The target is an MmcQ/YjbR family DNA-binding protein from Actinomycetota. All structures and binding outcomes below are computational estimates drawn from predicted interfaces; none has been measured.

Target sequence: MITIDDIRDIASGLPGAYEQASYGGQPSWRTKPRGFAWVRDEPEALVVWVGSVEEKLALVGSEPAKFFTTSHYDGYPVLLVRLEGVDRAEAAELIEESFRLRAPKRLVSELDAG
Starting binder sequence: MTLEELYEEMRRVLEELEEIKRRVEKLSTEELKEKVHDYKDKADILVIKMENFSEEEQKYFSRVKSSIENAINELTKALLMRQ

Co-folded model of the target and the binder:
């Protein structure tokens, strides 16, 4: 299980990342020009990018206690993650991968250097 | 999709939200909850589509994005006051 504070600690530590309030006051994390992670409520979920729609569907199908989606996200490689379904290490891996997919290569290089 | 096409989609979503706001007293708590969830998901997709454009091009959507955010926030507040 993870908290929004765990997610914030992980996401805010990434190069060039900043927090921005989203709809309903829930946090999101971005680099310019793209977001890479955010929190949804009801159901509460961490939202991240994955490498492909195929990967998303495989994750949802194999570990539905951890991962889900809704029809609005059909066709997008965006995964909803249950906060009670994952631990901090898993969340860090998911957030970092999303950052690698979305952030400018310059910032990804800073992460690898550090 | 073009900038104008996405802008028009965002305008339609805003019009839908404004209509929901006008009828909010006629919605049950469960109906309002469902609408808030649905439009938060739709707003996420609009942001995803917007992010396919350059940082400069994304500024074109700033006002309509803010209007959508405000409308969702108003509906969210209405939902919270029922609980």
């Amino acid at each position: 299980m993870i908290t929004i504070d765990d997610i914030r600690d992980i996401a805010s530590g990434l190069p060039g990342a900043y927090e921005q309030a989203s709809y309903g006051g829930q946090p999101s994390w971005r680099t310019k020009p793209r977001g890479f992670a955010w929190v949804r409520d009801e159901p509460e979920a961490l939202v991240v990018w994955v490498g492909s729609v195929e990967e998303k569907l495989a994750l949802v199908g194999s570990e539905p206690a951890k991962f889900f989606t809704t029809s609005h996200y059909d066709g997008y490689p965006v995964l909803l993650v249950r906060l009670e379904g994952v631990d901090r290490a898993e969340a860090a891996e998911l957030i970092e991968e999303s950052f690698r997919l979305r952030a400018p290569k310059r910032l990804v290089s800073e992460l690898d250097a550090g | 999709m073009t900038l104008e096409e996405l802008y028009e989609e965002m305008r339609r979503v805003l019009e839908e939200l404004e209509e929901i706001k006008r009828r909010v007293e006629k919605l049950s708590t469960e109906e309002l909850k469902e609408k808030v969830h649905d439009y938060k998901d739709k707003a996420d997709i609009l942001v995803i589509k917007m992010e396919n454009f350059s940082e400069e091009e994304q500024k074109y959507f700033s006002r309509v994005k803010s209007s959508i955010e405000n409308a969702i926030n108003e509906l969210t507040k209405a939902l919270l006051m029922r609980q």

### Variant 1: D44->K/N73->D

The starting design is the first parent sequence. Its D44, on helix 2, hydrogen-bonds to the target's W38 and Y73, lies against both rings, and forms a salt bridge with the target's R40. N73, on helix 3, hydrogen-bonds through its side chain to the backbone of the target's G24. One change reverses a charge; the other introduces one.

The D44->K/N73->D variant probably binds the target better, and it becomes the parent sequence. K44 now hydrogen-bonds to the target's S22 and rests on Y23 and W38, while D73 keeps the bond to G24. The lost salt bridge would argue the other way, so the contacts don't fully explain the gain, and the two changes can't be separated. Perhaps lysine's long chain suits the aromatic rings while its charge stays near polar groups.

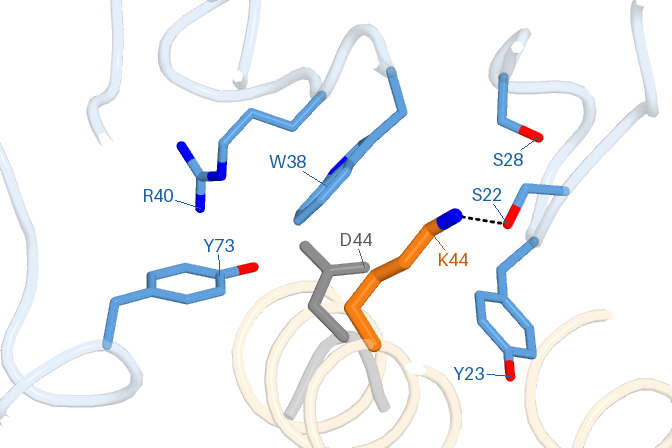
Close-up of D44->K, with the old side chain in gray, the new one in orange and the target's residues, including S22, Y23 and W38, in blue. Throughout, dashed lines are the polar contacts of just the one model drawn; some don't hold up in repeat predictions, and the text doesn't count them.

### Variant 2: K40->Y/K44->V

Both changes replace a lysine on helix 2. In the parent sequence, K40 forms a salt bridge with the target's D41 and lies against Y23. K44 has the contacts just described, with S22, Y23 and W38.

The predicted effect of K40->Y/K44->V on binding is strongly negative, so the parent sequence stays. Y40 touches the target's Y23 and R40 and hydrogen-bonds to the backbone of V39, while V44 sits against W38 and Y73. The binder's D73 also loses its bond to G24. A likely reason is the loss of positive charge: neither new side chain can pair with the target's acidic D41.

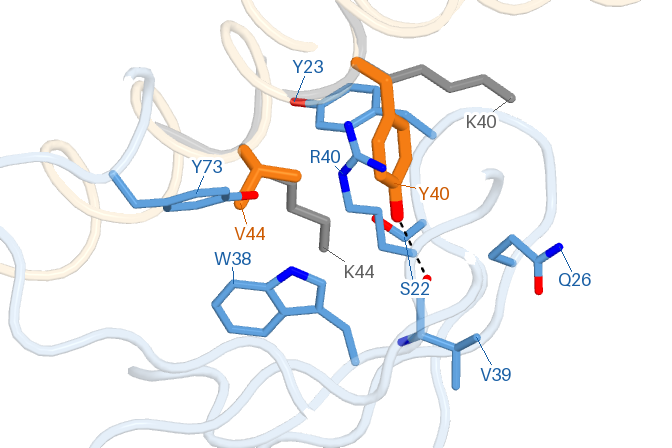
Close-up of K40->Y/K44->V beside the target's Y23, W38, V39 and R40.

### Variant 3: I48->L/E51->V

I48 and E51 lie one turn apart on helix 2. I48 sits against the target's W49 and Y76. E51 forms salt bridges with the target's R30 and R102, lies along R34, and hydrogen-bonds to the backbone of G35.

Following I48->L/E51->V, this binder is predicted to bind the target far more weakly, and the parent sequence stays. The model doesn't place the variant reliably, so there are no new contacts to read. Leucine is a mild swap for isoleucine, but valine carries no charge to answer the target's arginines, which may be the larger problem. The pairing leaves that unproven.

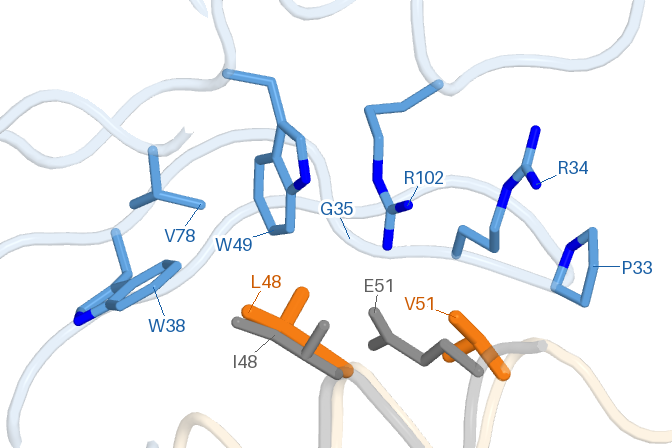
Close-up of I48->L/E51->V, laid onto the parent's pose, near the target's R34, W49 and R102.

### Variant 4: A43->G/I45->V

Both changes trim a side chain on helix 2. A43 rests on the target's Y23. I45 fills a nonpolar spot against H72, Y73 and Y76, all in target loops.

The A43->G/I45->V variant probably binds the target better, and it becomes the parent sequence. G43 now makes a hydrogen bond from its backbone to Y23, and V45 keeps all three of isoleucine's contacts. Elsewhere, the binder's T76 gains contact with G24, while K33 loses a salt bridge with the target's E42. Smaller side chains may simply fit better here, though the model can't say which change matters more.

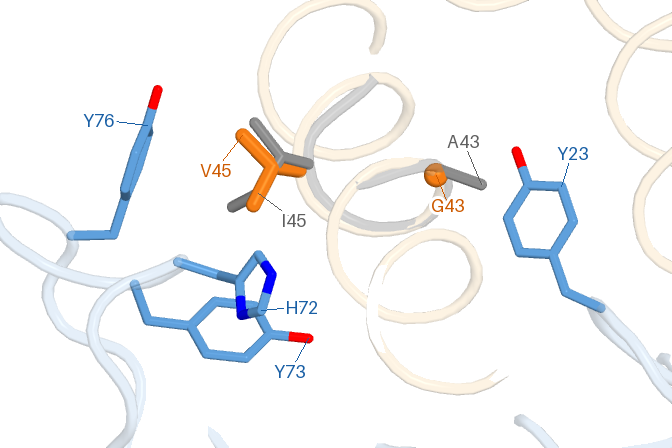
Close-up of A43->G/I45->V with the target's Y23, H72, Y73 and Y76.

### Variant 5: V45->R/I68->V

V45 is the residue just introduced, touching the target's H72, Y73 and Y76. I68, on helix 3, makes only marginal contact with the target's Y23. The first change puts a long, charged side chain in a nonpolar spot; the second removes one carbon.

The predicted effect of V45->R/I68->V on binding is strongly negative, and the parent sequence stays. R45 hydrogen-bonds to the backbone of H72 and still touches H72 and Y73, but contact with Y76 is gone. V68 remains marginal. Arginine's charge is probably costly to bury among these rings, and one new hydrogen bond may not repay it.

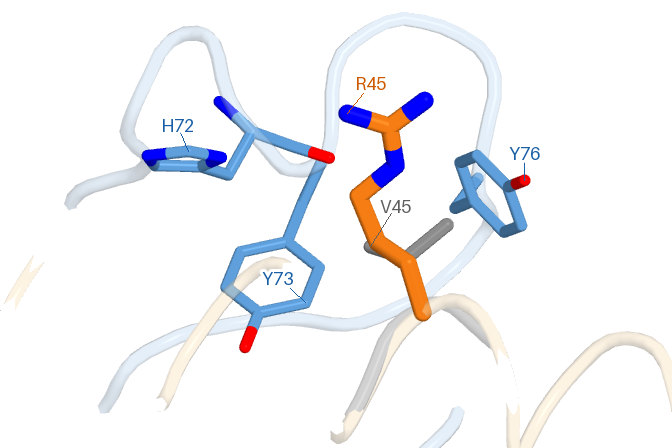
Close-up of V45->R with the target's H72, Y73 and Y76.

### Variant 6: K44->F/K49->I

Two helix 2 lysines become nonpolar. K44 hydrogen-bonds to the target's S22 and rests on Y23 and W38. K49 sits at the edge, only just reaching Y76.

Following K44->F/K49->I, this binder is predicted to bind the target far more weakly, so the parent sequence stays. The new side chains do find partners: F44 meets the target's W38, W49 and Y73, and I49 meets Y76. But the binder's V47 loses Y23 and I48 loses Y76. Greasy contact seems a poor substitute for lysine's polar, charged end.

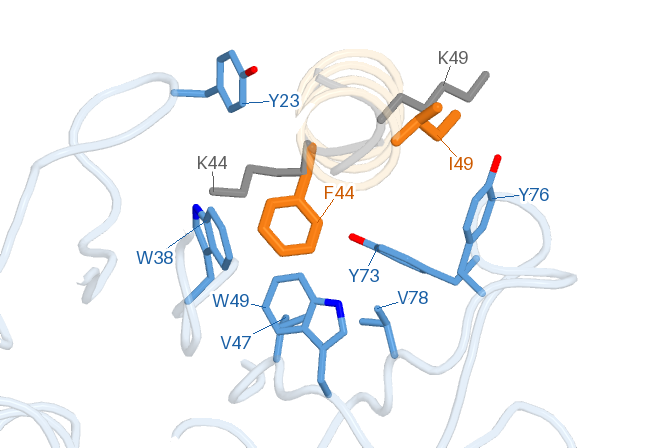
Close-up of K44->F/K49->I near the target's Y23, W38, W49, Y73 and Y76.

### Variant 7: E51->R/Q58->R

E51 pairs with the target's R30 and R102, lies along R34, and hydrogen-bonds to the backbone of G35. Q58, on helix 3, has slight contact with the target's P33. Both become arginine.

The E51->R/Q58->R variant probably binds the target much worse, and the parent sequence stays. No trustworthy placement emerges, so the contacts are unknown. Like charges offer a plain reason: R51 would face the target's R30, R34 and R102, turning attraction into repulsion. Q58->R adds still more positive charge, and its share can't be isolated.

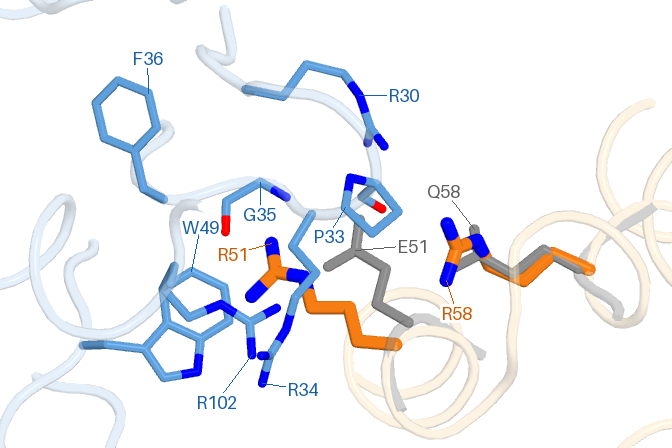
Close-up of E51->R/Q58->R, laid onto the parent's pose, near the target's R30, R34 and R102.

### Variant 8: D41->W/I48->F

The binder's D41 forms a salt bridge with the target's R40, touches H72 and Y73, and hydrogen-bonds to Y73. I48 now touches the target's W49, Y73 and Y76. Both changes bring in larger aromatic side chains.

The predicted effect of D41->W/I48->F on binding is strongly negative, and the parent sequence stays. The modelled complex is too uncertain to yield contacts. Tryptophan can't supply the negative charge that pairs with the target's R40, which probably hurts, though the bulkier F48 may contribute too.

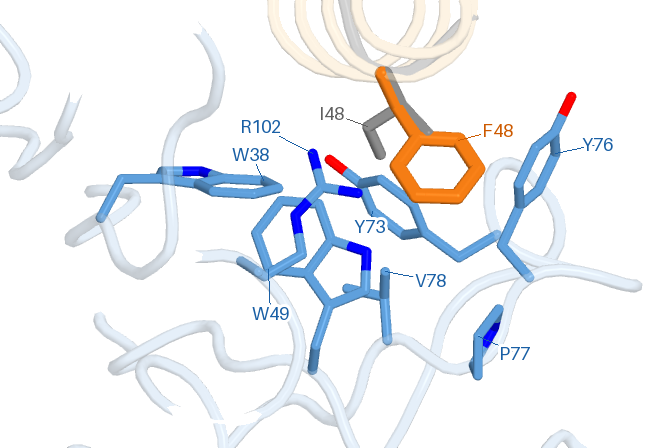
Close-up of I48->F, laid onto the parent's pose, near the target's W38, W49, Y73 and Y76.

### Variant 9: K44->Q/E69->D

K44 bonds to the target's S22 and rests on Y23 and W38. E69, on helix 3, lies against the target's Y23. Glutamine is polar but uncharged; aspartate keeps glutamate's charge on a shorter chain.

Following K44->Q/E69->D, this binder is predicted to bind the target more weakly, and the parent sequence stays. Q44 keeps every contact lysine had, and D69 adds a hydrogen bond to Y23, as does the binder's K65. Against that, D41 loses its bond to Y73, G43 its backbone bond to Y23, and V47 its contact with Y23. The missing charge at 44 may matter, but the contacts are mixed.

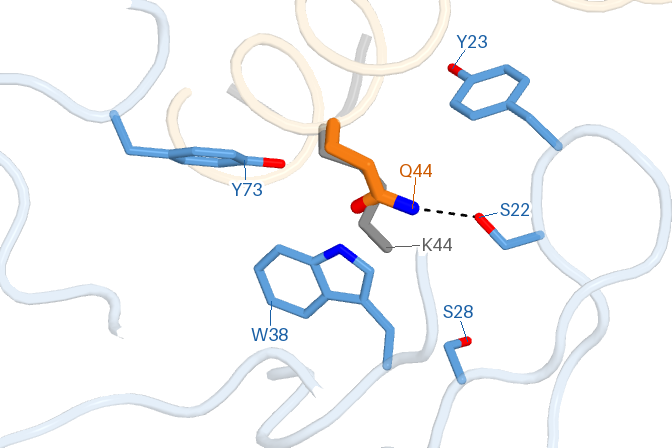
Close-up of K44->Q beside the target's S22, Y23 and W38.

### Variant 10: D38->Y

This single change is on helix 2, where D38 hydrogen-bonds to the target's H72. Tyrosine swaps a small acid for a large aromatic ring.

The D38->Y variant probably binds the target worse, and the parent sequence stays. Y38 lies against H72, and the hydrogen bond to H72 now comes from the binder's backbone. K33 also loses contact with the target's E42. With nothing else changed, the loss belongs to this position; an acid's negative charge probably suits the histidine better than a neutral ring does.

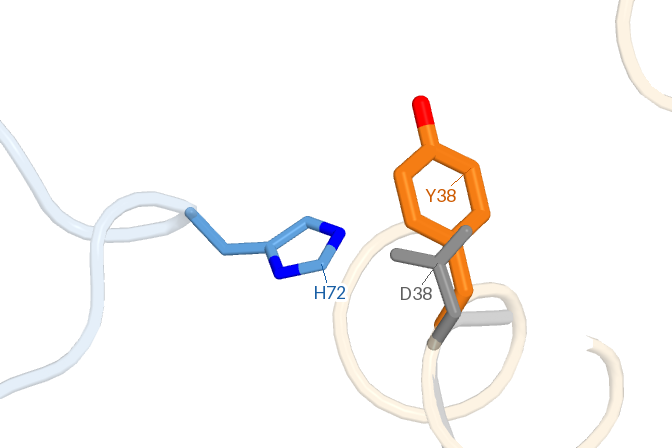
Close-up of D38->Y with the target's H72.

### Variant 11: I48->E/E69->K

I48 sits among the target's W49, Y73 and Y76, and E69 lies against Y23. One change puts a charge in a nonpolar spot; the other reverses a charge on helix 3.

The predicted effect of I48->E/E69->K on binding is strongly negative, and the parent sequence stays. The model settles on no dependable arrangement. Glutamate at 48 would probably pay heavily to bury its charge among aromatic rings, although E69->K may also add to the damage.

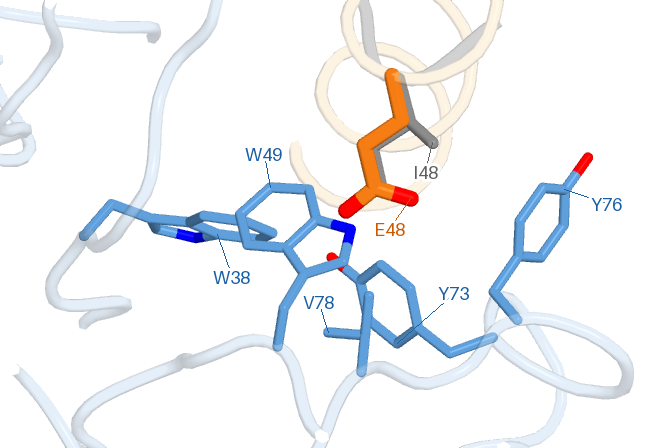
Close-up of I48->E, laid onto the parent's pose, near the target's W49, Y73 and Y76.

### Variant 12: V45->W/E51->R

V45 touches the target's H72, Y73 and Y76. E51 pairs with R30 and R102, lies along R34, and bonds to the backbone of G35. Valine gives way to the largest side chain, and the acid to a base.

Following V45->W/E51->R, this binder is predicted to bind the target far more weakly, and the parent sequence stays. Again, the interface can't be modelled with confidence. Placing arginine opposite the target's arginines is the simplest explanation, but tryptophan's bulk could be just as harmful.

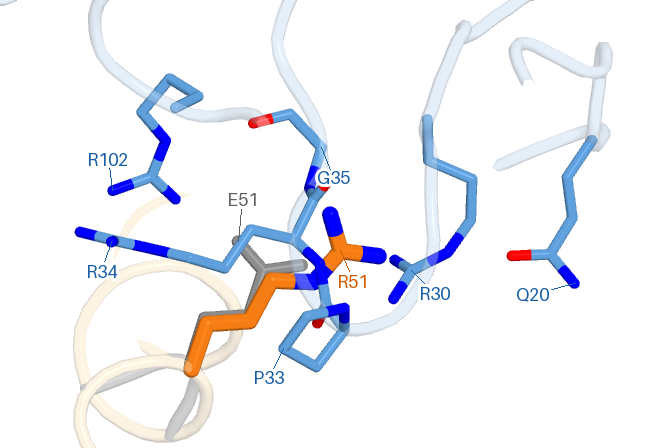
Close-up of E51->R, laid onto the parent's pose, near the target's R30, R34 and R102.

### Variant 13: D41->E/K44->R

Both changes keep the charge and alter the side chain's size. The binder's D41 forms a salt bridge with the target's R40, hydrogen-bonds to Y73 and touches H72. K44 bonds to S22 and rests on Y23 and W38.

The D41->E/K44->R variant probably binds the target worse, and the parent sequence stays. Yet E41 keeps the salt bridge and the other contacts, R44 matches lysine's, and the binder's K33 regains its salt bridge with E42. The contacts don't explain the drop. Charge alone may not be enough, with side-chain size also counting.

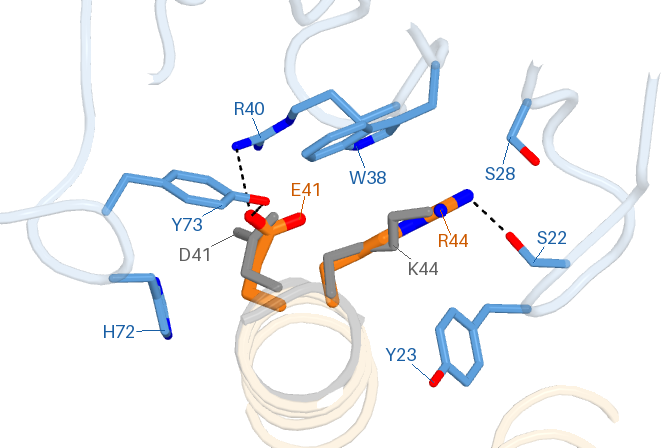
Close-up of D41->E/K44->R near the target's S22, Y23, W38, R40 and Y73.

### Variant 14: D41->E/I68->V

D41->E appears again, now beside I68->V on helix 3. D41 has the same partners, R40, H72 and Y73, and I68 only grazes the target's Y23.

The predicted effect of D41->E/I68->V on binding is strongly negative, and the parent sequence stays. This time the binder's position on the target is unclear, so no contacts can be compared. Both changes look mild, and the size of the loss remains unexplained.

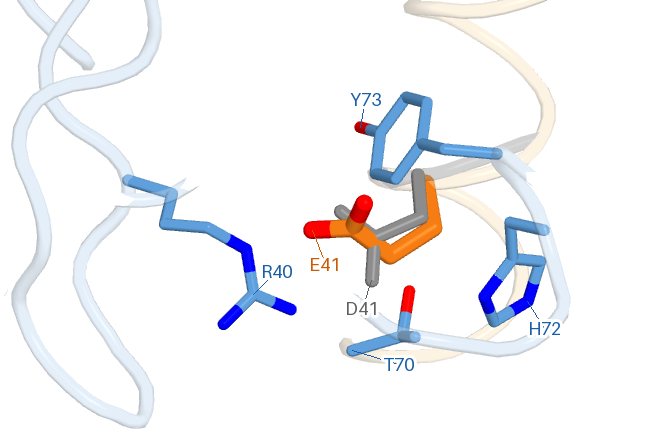
Close-up of D41->E, laid onto the parent's pose, near the target's R40, H72 and Y73.

### Variant 15: K40->Q/G43->R

K40 forms a salt bridge with the target's D41 and lies against Y23. G43 gives Y23 a backbone hydrogen bond. Here a charge is removed at 40 and a long, charged side chain is added at 43.

Following K40->Q/G43->R, this binder is predicted to bind the target far more weakly, and the parent sequence stays. Q40 turns to the target's Q26, and R43 touches Y23 but loses the backbone bond. K44 and V47 also lose contact with Y23, and D73 its bond to G24, though K33 gains a salt bridge with E42. Neutral glutamine can't replace the salt bridge to D41, a likely part of the loss.

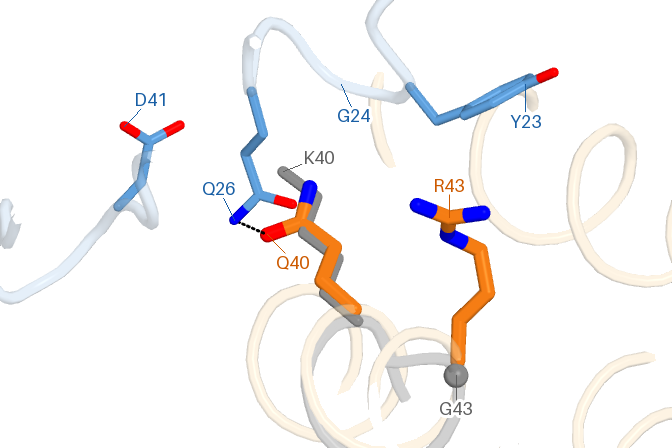
Close-up of K40->Q/G43->R near the target's Y23, Q26 and D41.

### Variant 16: V47->D

V47, on helix 2, lies against the target's Y23. This single change swaps a nonpolar side chain for a small acid.

The V47->D variant probably binds the target better, and it becomes the parent sequence. D47 still touches Y23 and now hydrogen-bonds to it, and the binder's K65 gains a hydrogen bond to Y23 too. Since nothing else changes, the gain belongs to this position. Tyrosine has a polar hydroxyl as well as a ring, and aspartate can probably satisfy it where valine can't.

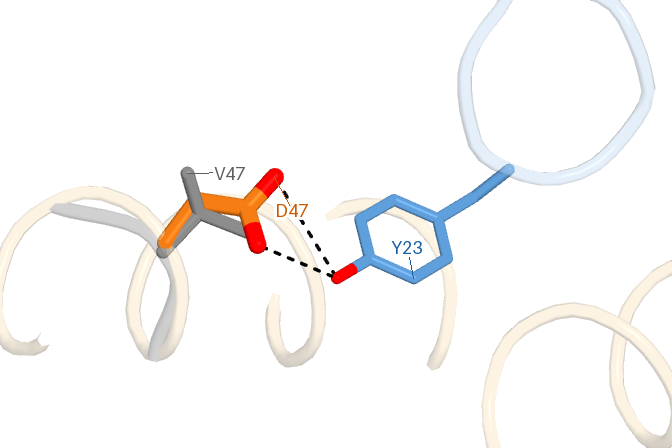
Close-up of V47->D with the target's Y23.

### Variant 17: K44->L

K44 is changed alone this time. In the new parent sequence it lies against the target's Y23 and W38. Leucine is similarly bulky but has no charge or polar end.

The predicted effect of K44->L on binding is strongly negative, and the parent sequence stays. L44 keeps W38 but trades Y23 for Y73. Nearby, I48 loses Y73, E55 loses K32, and Q58 loses its bond to the backbone of P33; K33 and H37 gain contacts with E42 and D41. A purely nonpolar side chain probably can't do lysine's job here.

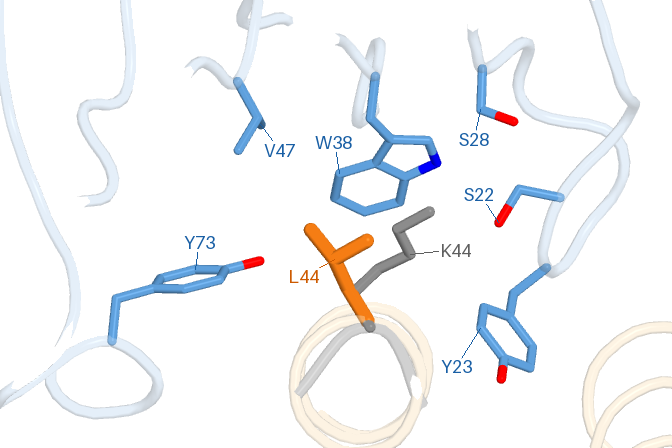
Close-up of K44->L near the target's S22, Y23, W38 and Y73.

### Variant 18: K49->F/N52->F

These helix 2 residues sit at the margin of the interface: K49 is just within reach of the target's Y76, and N52 of R34. Both polar side chains become phenylalanine.

Following K49->F/N52->F, this binder is predicted to bind the target far more weakly, and the parent sequence stays. No reliable pose is available to show why. Two large nonpolar rings at a polar margin are a plausible cause, but their effects can't be told apart.

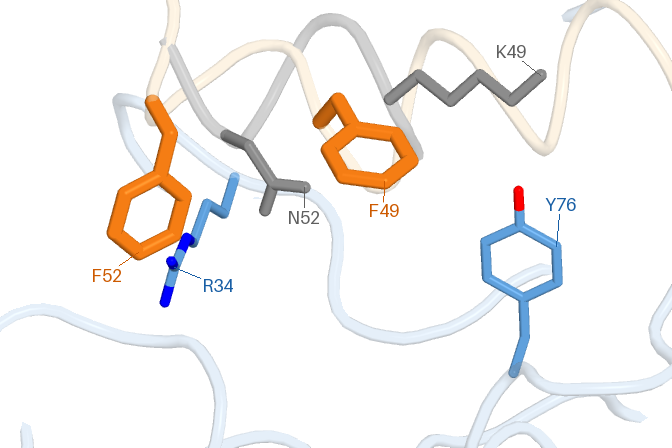
Close-up of K49->F/N52->F, laid onto the parent's pose, near the target's R34 and Y76.

### The best design

The best design is V47->D, built on the two earlier gains. It differs from the start by A43->G, D44->K, I45->V, V47->D and N73->D, and is predicted to bind far more strongly.

Final binder sequence: MTLEELYEEMRRVLEELEEIKRRVEKLSTEELKEKVHDYKDKGKVLDIKMENFSEEEQKYFSRVKSSIENAIDELTKALLMRQ

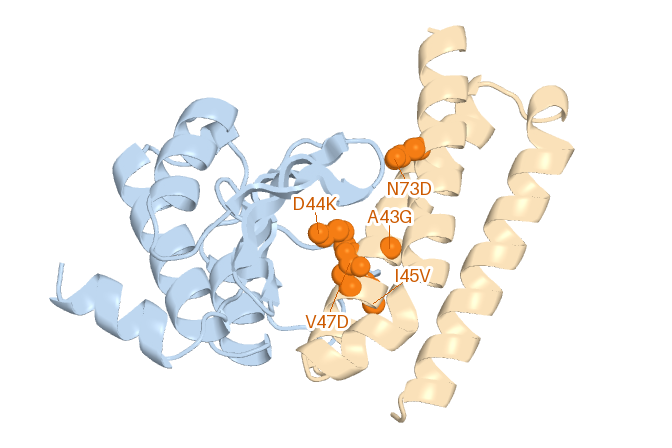
The whole final complex, with the target in pale blue, the binder in pale orange, and the side chains that differ from the start as orange spheres.

### What this target wants from a binder

The predictions favor a helix 2 that matches the target's charges and fits closely around its aromatic rings. At 51, an acid suits the cluster of R30, R34 and R102; valine and arginine both go with large losses, though always alongside another change. At 41, aspartate pairs with the target's R40, and even glutamate appears in weaker variants. At 40, lysine answers the target's D41, while tyrosine and glutamine accompany large losses. At 38, aspartate is favored over tyrosine, which was tested alone.

Position 44 favors lysine. Leucine alone is strongly unfavorable, valine and phenylalanine do badly in pairs, and glutamine and arginine appear in milder losses. At 47, aspartate beats valine in a clean comparison, apparently by serving Y23's polar side.

Positions 45 and 48 need nonpolar side chains of the right size. Valine works at 45, and isoleucine is best kept at 48, where leucine, phenylalanine and glutamate all accompany large losses. Position 43 seems to favor a very small residue, and aspartate at 73 keeps a bond to G24, though neither was tested alone.

What to avoid is positive charge facing the arginines, charge buried among the rings at 45 or 48, and added greasy bulk at 44, 49 or 52. New contacts alone are a weak guide: several variants gain them and are still predicted to bind worse.